The target is a thioredoxin-dependent peroxiredoxin from Mucoromycota.

Target sequence: MLNTTLRTLVARRSFHATARQNIKVGDALPSVQVQLSSPGETVNVRDLFGTSKKAILFGVPGAFTPGCSKTHLPGYIKAAESLKQSHGVDRIACVSVNDAFVMTAWGKDVQNDNDQVTLLADSKGELARAMDLAFDASGALGNHRFQRFAAILENGVVKQLFVEPDRTGLDVSLVENVKKHL

Starting nanobody, numbered sequentially along the chain: QVQLVESGGGLVQAGGSLRLSCAASGRTSSRPSMGWFRQAPGKEREIVGAIIRGINTTYYADSVRGRVTISRDYAQNTVYLQMNSLKPEDTAVYYCAALELRNYTREGGEFEVLYWGQGTQVTVSS

Backbone model:
Amino acid sequence: MLNTTLRTLVARRSFHATARQNIKVGDALPSVQVQLSSPGETVNVRDLFGTSKKAILFGVPGAFTPGCSKTHLPGYIKAAESLKQSHGVDRIACVSVNDAFVMTAWGKDVQNDNDQVTLLADSKGELARAMDLAFDASGALGNHRFQRFAAILENGVVKQLFVEPDRTGLDVSLVENVKKHL
Amino acid sequence: QVQLVESGGGLVQAGGSLRLSCAASGRTSSRPSMGWFRQAPGKEREIVGAIIRGINTTYYADSVRGRVTISRDYAQNTVYLQMNSLKPEDTAVYYCAALELRNYTREGGEFEVLYWGQGTQVTVSS
Repeated sequence: MLNTTLRTLVARRSFHATARQNIKVGDALPSVQVQLSSPGETVNVRDLFGTSKKAILFGVPGAFTPGCSKTHLPGYIKAAESLKQSHGVDRIACVSVNDAFVMTAWGKDVQNDNDQVTLLADSKGELARAMDLAFDASGALGNHRFQRFAAILENGVVKQLFVEPDRTGLDVSLVENVKKHL
Repeated sequence: QVQLVESGGGLVQAGGSLRLSCAASGRTSSRPSMGWFRQAPGKEREIVGAIIRGINTTYYADSVRGRVTISRDYAQNTVYLQMNSLKPEDTAVYYCAALELRNYTREGGEFEVLYWGQGTQVTVSS
């Protein structure tokens, strides 16, 4: 009884998988599955943002790392209500190459208790590779990770893209900068 | 152990409104995706709508679209179903459920039910 599945619609695939492409202004997000709070909870990022009129997707090198935990994610959490009310941002999401259990624990640690920012687990690095925003962080983090970035999206299309030039810096992708371009 | 308790059901005239509540209690710190389902006499239980954890997106079945709204009160750990413009066809036992989202698309979602509530009767008289 506990795992009974009820279905109201059958998901229908109508699009071909594409090879790796460099994400740029004017592109839609890749059709890639990421996880929410557990490996069984999946969402297609193109579909998630395709239903949002104005959204922010930002990415970090890793959950629990100092810059991500003290500055990048908390900045968006603190600003979330203002971005919705004053700038019309209807979705703010953070993605990281981590498993969903780590991302869930991280959200609790940074006090994302009301889901102010949607946390997305790119557990296999698939989205990072599809966006051409992966970099080799093996020395510090043990695998390939997202470069730090932020994107402003309208109806799933990238309108502005802010990639940290040194891959991990805390500058152009922070909420203070992104807010100026909304 | 999580328990889901629905309230707010009752008798209402056609064209009226009701708000159902689903309070969660128990020993979990997580807030799963939540859904509302209904079962009319002699029919299969069907989804009414869902609110998805983390993304705050709501999904509604076509039969109720435009007439219902799902919302969440994080402080009270409660999910609501606001029903407007009620019809006799809406008469059913309404259940809330904790859900695990398997796949989300703009055409709908696939959900697995983790826990069911006890149900609350809604009766719409003409």

Every structure and binding outcome here comes from computation rather than experiment.

## Mutant 1

Applied to the starting design, our first reference, I52->F + G54->K is predicted to favor binding. A nanobody that had no convincing pose now finds one. In CDR2, K54 forms a salt bridge with target D115 and a backbone hydrogen bond to target T118, while F52 makes no lasting contact. Charge pairing plausibly helps, though the edits arrive together. Both carry forward into the new reference.

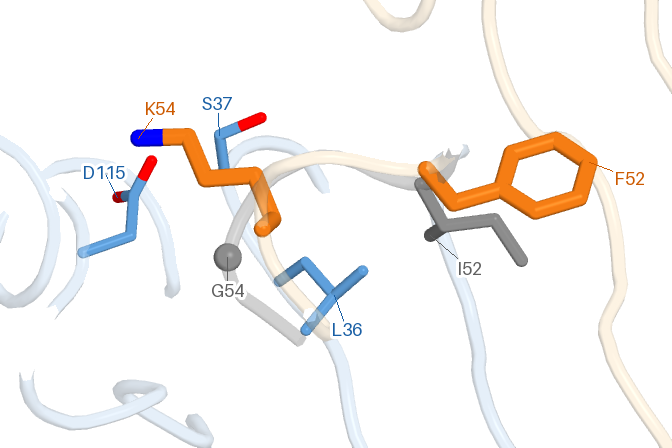
G54->K and I52->F near target L36, S37 and D115, with old side chains gray, new ones orange and target residues blue. In every panel, a dashed line is a polar contact in that particular model; the description keeps to bonds found in a majority of the models.

## Mutant 2

Should I55->V + N103->E be made, predicted recognition of the target deteriorates sharply. In the reference, I55 of CDR2 rests against target L36 and L48, and N103 of CDR3 hydrogen-bonds to target Q33. The mutant has no reliable pose. Valine may underfill that hydrophobic patch, or glutamate may be unwelcome on an acidic surface. We keep the reference.

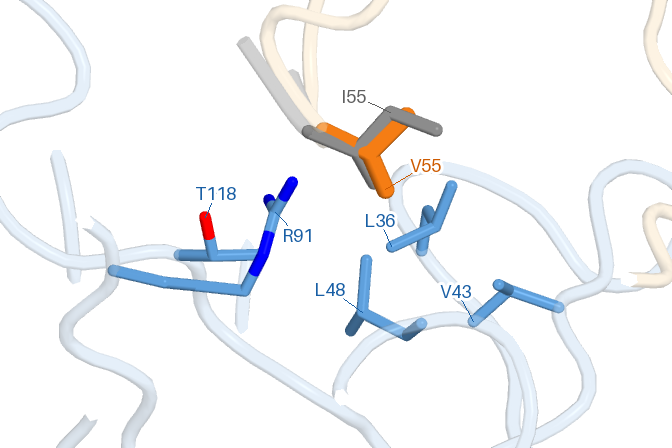
I55->V with target L36, V43, L48, R91 and T118.

## Mutant 3

If E107->S + V113->S is applied, predicted binding stays roughly flat. Both positions are in CDR3. E107 only grazes target A11, R12 and R13, and V113 has no stable contact. Neither serine engages the target, so little seems to be at stake here. Neither edit is kept.

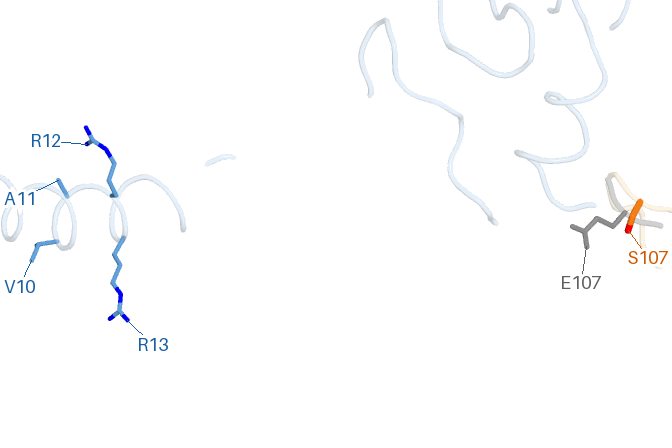
E107->S with target V10, A11, R12 and R13.

## Mutant 4

Against the reference, Y59->N + E100->R likely wins on predicted binding, and by a wide margin. Look at CDR3, where E100 presses against target E41, one negative charge beside another. R100 forms a salt bridge there instead, and the pose shifts. Relief of repulsion is the natural inference, although we cannot exclude help from CDR2 position 59, which has no steady contact before or after. This becomes the reference.

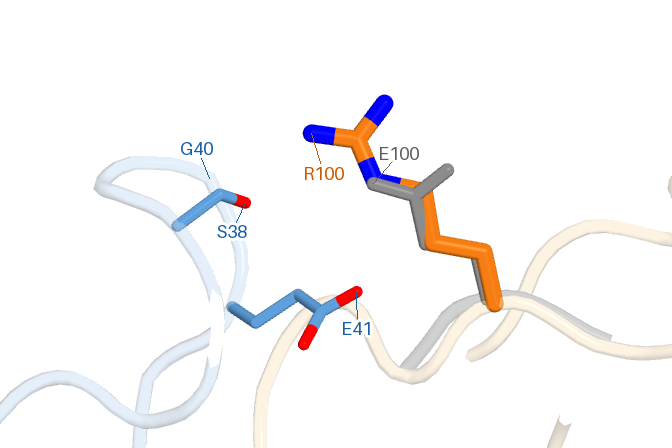
E100->R beside target S38, G40 and E41.

## Mutant 5

Where G109->V is made, the binder's computed affinity is essentially preserved. This CDR3 position holds no contact as either glycine or valine. Elsewhere, binder T57 loses its hydrogen bond to target R91 at no evident cost, suggesting that the bond is dispensable. The reference stays.

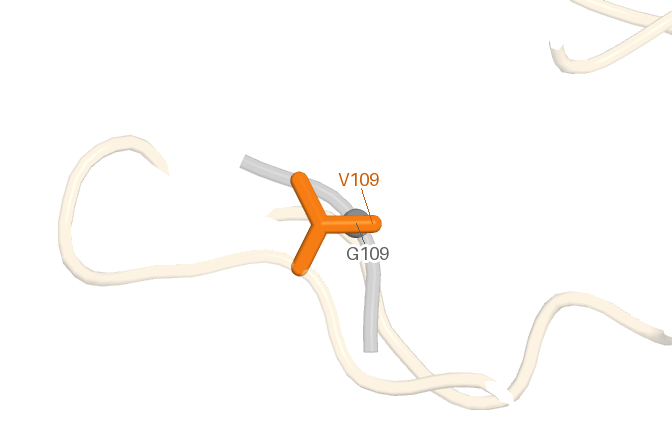
G109->V, with no target residue close enough to be drawn.

## Mutant 6

Applied to the reference, L101->V + N103->F is predicted to disfavor binding strongly. In CDR3, L101 brushes target L36, G40 and E41, while N103 hydrogen-bonds to target Q33 and T42. With the edits, no credible pose remains. Phenylalanine cannot replace an amide's hydrogen bonds, but the shorter, branched valine could also disturb the loop. We drop both.

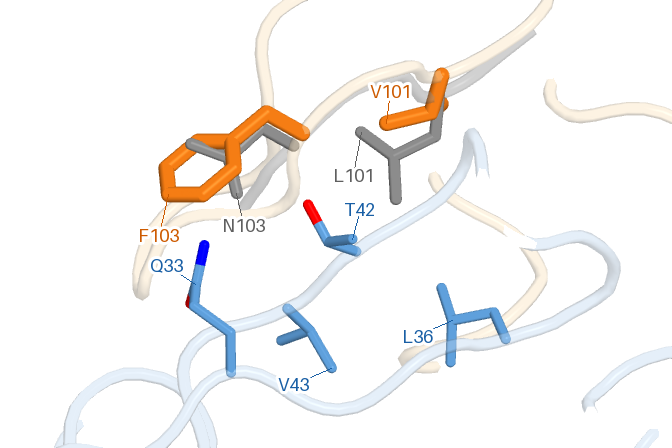
N103->F and L101->V laid onto the earlier pose, with target Q33, L36, T42 and V43.

## Mutant 7

Should T57->Y + N103->S be made, modelled recognition deteriorates. Y57 in CDR2 gives up the hydrogen bond to target R91. S103 only skims target T42, where asparagine bonded to both Q33 and T42, so serine may be too short. The pose moves, bringing binder F37 and F111 onto target T4 and binder F52 onto target L6, but these contacts do not compensate. The reference stands.

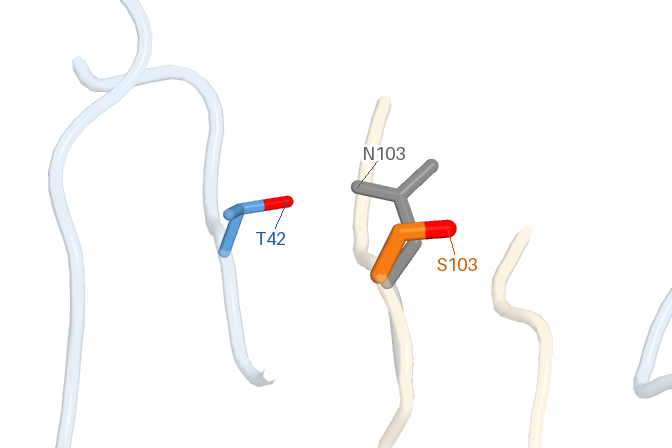
N103->S near target T42, with the old binder laid onto the new pose.

## Mutant 8

If R102->K + Y104->S is applied, predicted binding goes down steeply, and the pose becomes uncertain. In the reference, both CDR3 residues pair backbone to backbone with the target strand: R102 with T42, and Y104 with T42 and N44. Y104 also lies against target V43 and L48. Removing its ring looks more damaging than exchanging two positive residues, though this pair cannot tell us. Neither edit stays.

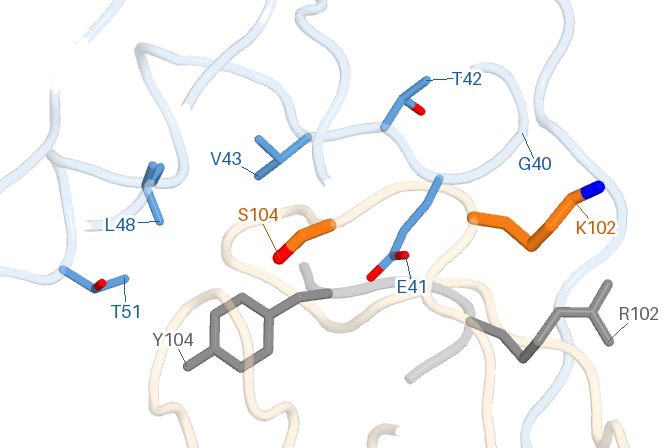
Y104->S and R102->K with target G40, E41, T42, V43, L48 and T51.

## Mutant 9

Against the reference, L101->Y + Y104->W likely loses heavily on predicted binding. Y101 just skirts target G40 and E41. W104 still covers target V43 and L48 and adds D47, but loses the backbone bond to N44. Binder R100 also leaves target E41, and binder R106 moves from target D47 to T51. The larger rings may be displacing CDR3, so we set them aside.

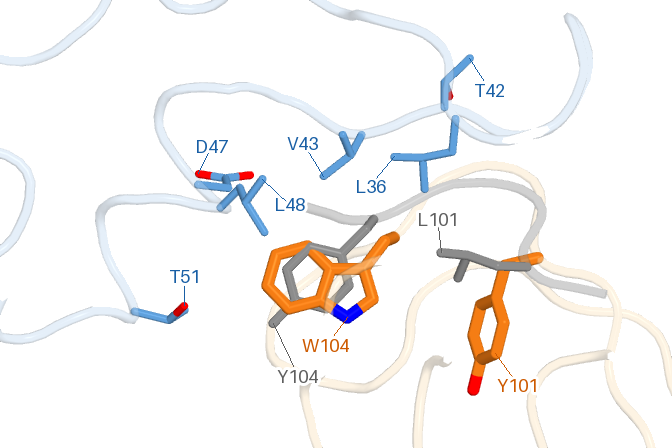
Y104->W and L101->Y with target L36, T42, V43, D47, L48 and T51.

## Mutant 10

Where Y104->R is made, predicted affinity falls a long way. Here we have a single edit, and it is enough to leave the binder without a dependable pose. A flexible, charged side chain is presumably a poor substitute for a ring against hydrophobic target V43 and L48, and the backbone pairing may rely on that packing. We keep tyrosine.

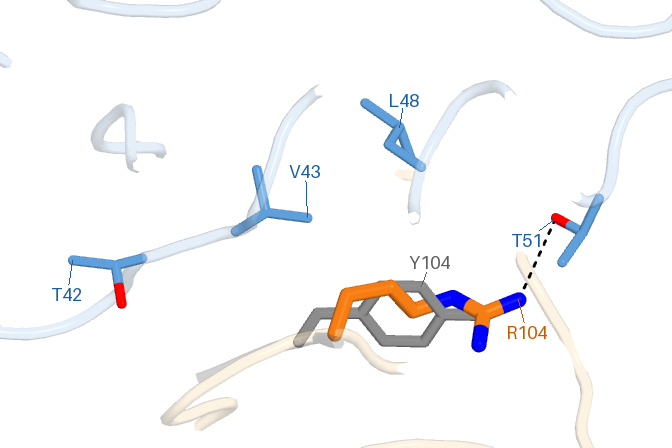
Y104->R with target T42, V43, L48 and T51.

## Mutant 11

Applied to the reference, R31->N + N103->T disfavors modelled binding. In CDR1, R31 hydrogen-bonds to target N114, whereas N31 only grazes D113. T103, like serine, loses the bonds to target Q33 and T42. Binder R53 and K54 gain packing on target N114 and D115, but binder Y74 leaves N114 and Y104 leaves target L48. Either shortened reach could be responsible, and neither edit is retained.

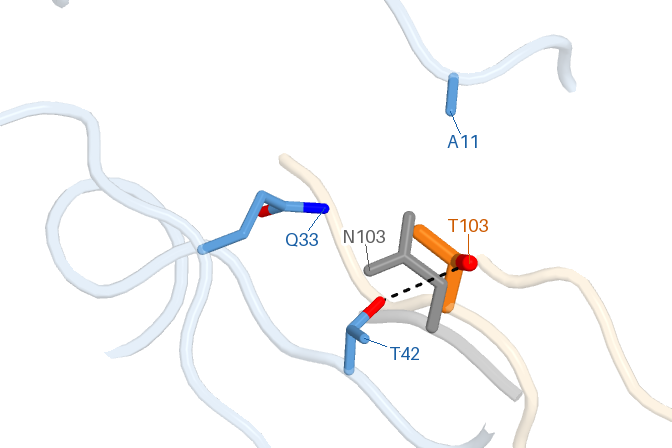
N103->T with target A11, Q33 and T42, the old binder laid onto the new pose.

## Mutant 12

Should R100->K + R102->K be made, predicted recognition continues much as before. The pose shifts, K100 loses contact with target E41, and binder R53 loses its bond to target D113. K102 keeps the backbone bonds to target T42. So avoiding negative charge at 100 may matter more than the salt bridge itself. Lysine is also tolerated at 102 here, which points toward Y104->S as the trouble in mutant 8. The reference is unchanged.

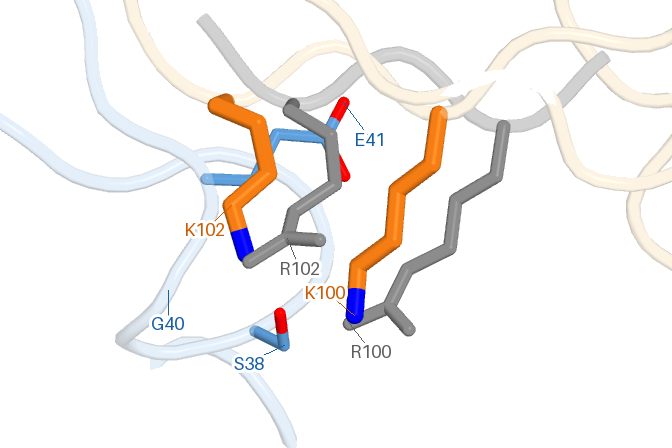
R102->K and R100->K near target S38, G40 and E41.

## Mutant 13

If R102->T + N103->Y is applied, computed binding goes down. T102 preserves the backbone bonds to target T42, which need no particular side chain. Y103, however, makes only glancing contact with T42 and no longer bonds to it or to target Q33. Suspicion falls again on losing asparagine, though that edit has always had a partner. We discard both.

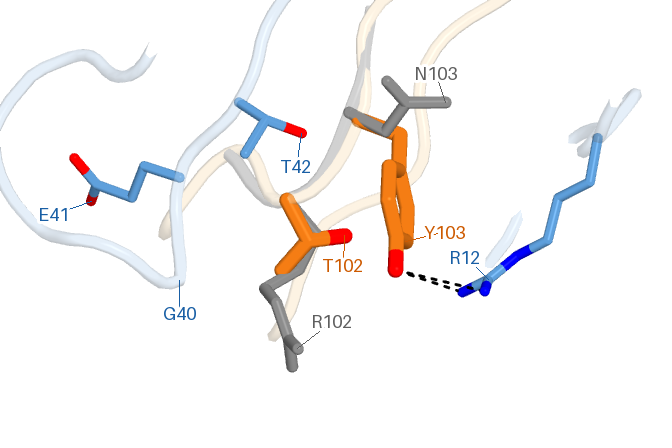
R102->T and N103->Y with target R12, G40, E41 and T42, the old binder laid onto the new pose.

## Mutant 14

Against the reference, T105->P likely loses on predicted binding. T105 in CDR3 touches target N44 and D47 only lightly, and proline makes no steady contact. But notice the neighbors: the pose shifts, and binder R102, N103 and Y104 each lose a hydrogen bond to target T42. Proline restricts the backbone, so it probably pulls this segment away from the strand. Threonine stays.

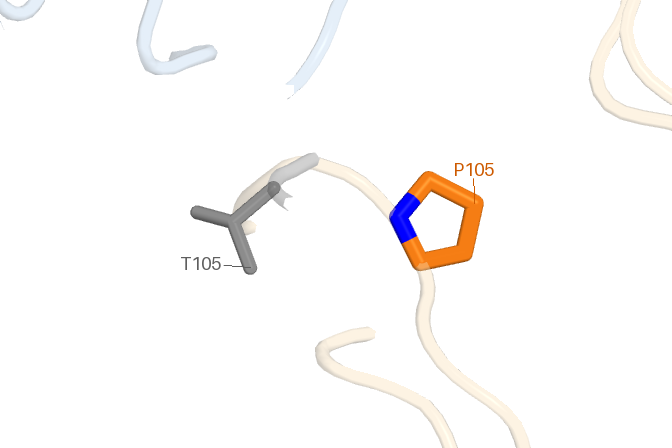
T105->P with the old binder laid onto the new pose and no target residue close enough to be drawn.

## Mutant 15

Where Y104->F + R106->Y is made, predicted affinity slips. F104 keeps tyrosine's backbone pairing and its packing on target V43 and L48. Next along CDR3, Y106 keeps the packing and backbone bond to target D47, but cannot form arginine's salt bridge. The lost charge is the likelier cause, although the missing hydroxyl at 104 may contribute. The reference holds.

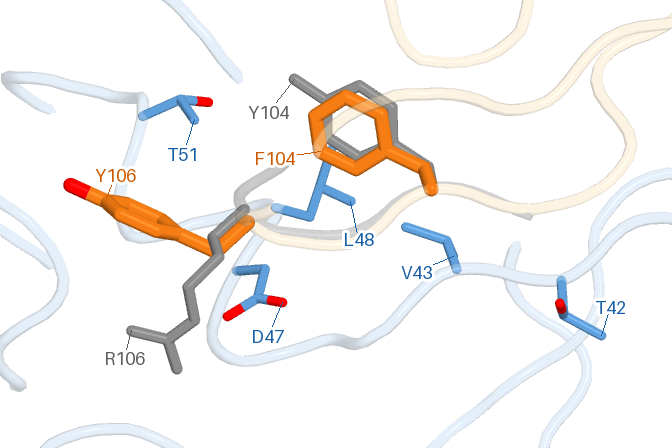
Y104->F and R106->Y with target T42, V43, D47, L48 and T51.

## Mutant 16

Applied to the reference, R102->F is predicted to favor binding. F102 retains a backbone hydrogen bond to target T42, and the pose shifts. Binder K54 gains packing on target L36 and S37, and framework R72 takes over a salt bridge to target D115 from binder R53. Bonds from binder R53 to target D113 and binder N103 to target Q33 disappear. The ring shows no packing of its own, so the benefit may come from reseating the interface. This is our new reference.

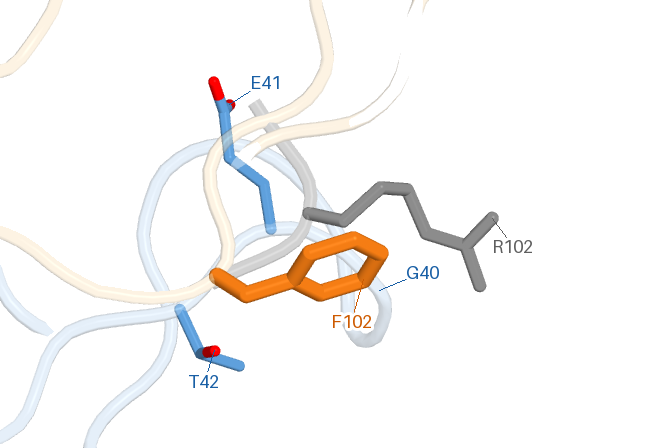
R102->F beside target G40, E41 and T42.

## Mutant 17

Should S33->N + L99->R be made, predicted recognition deteriorates severely. S33 in CDR1 and L99 in CDR3 each just brush target E41, and the mutant has no trustworthy pose. Those faint contacts do not explain so large a loss. Perhaps the edits disturb the loops themselves. Neither is carried forward.

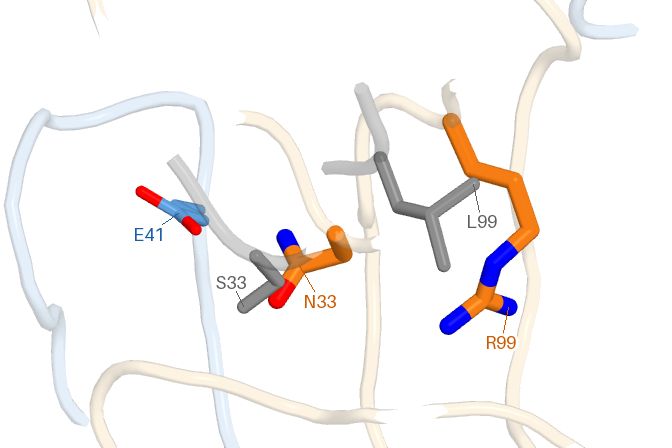
S33->N and L99->R near target E41.

## What this target wants

The best design overall is mutant 16, carrying I52->F + G54->K + Y59->N + E100->R + R102->F. It has a confidently modelled interface and far better predicted binding than the start.

Final sequence: QVQLVESGGGLVQAGGSLRLSCAASGRTSSRPSMGWFRQAPGKEREIVGAIFRKINTTNYADSVRGRVTISRDYAQNTVYLQMNSLKPEDTAVYYCAALRLFNYTREGGEFEVLYWGQGTQVTVSS

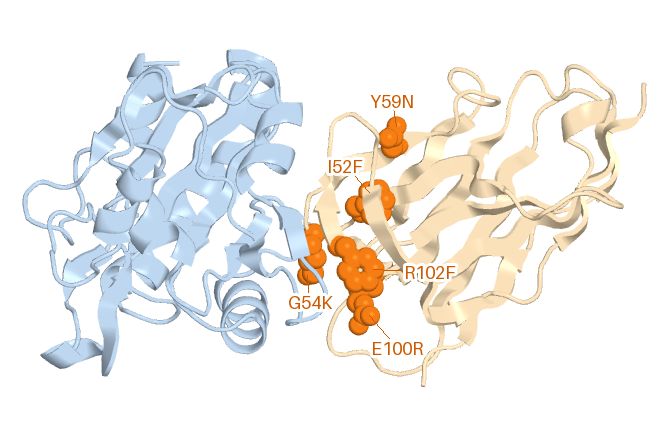
The final complex, with the target pale blue, the binder pale orange and side chains that differ from the start as orange spheres.

The predictions favor a CDR3 that pairs with the target strand at T42. In the final pose, binder L101 and N103 supply the backbone pairing, with F102 adding another bond. L101 packs on target V43, and N103 also bonds to target N44 and D47. Binder Y104 covers target L48 and T51, T105 rests on D47, and R106 reaches G50 and T51. Phenylalanine is preferred at 102, a polar amide at 103, a tyrosine-sized ring at 104 and probably arginine at 106.

They also favor positive side chains near the target's acids: binder R100 beside E41, and K54 and R72 against D115. Hydrophobic binder I55 sits on target L36 and L48, while binder T57 bonds to target R91 and binder Y74 to target N114.

The things to avoid are negative charge at binder position 100, arginine at 104 and proline at 105. Every mutant that replaced L101, N103 or Y104 fared worse, though mostly with a second edit present. And a faint contact is no guarantee that a residue is free to change, because it may be shaping the loop that meets the target.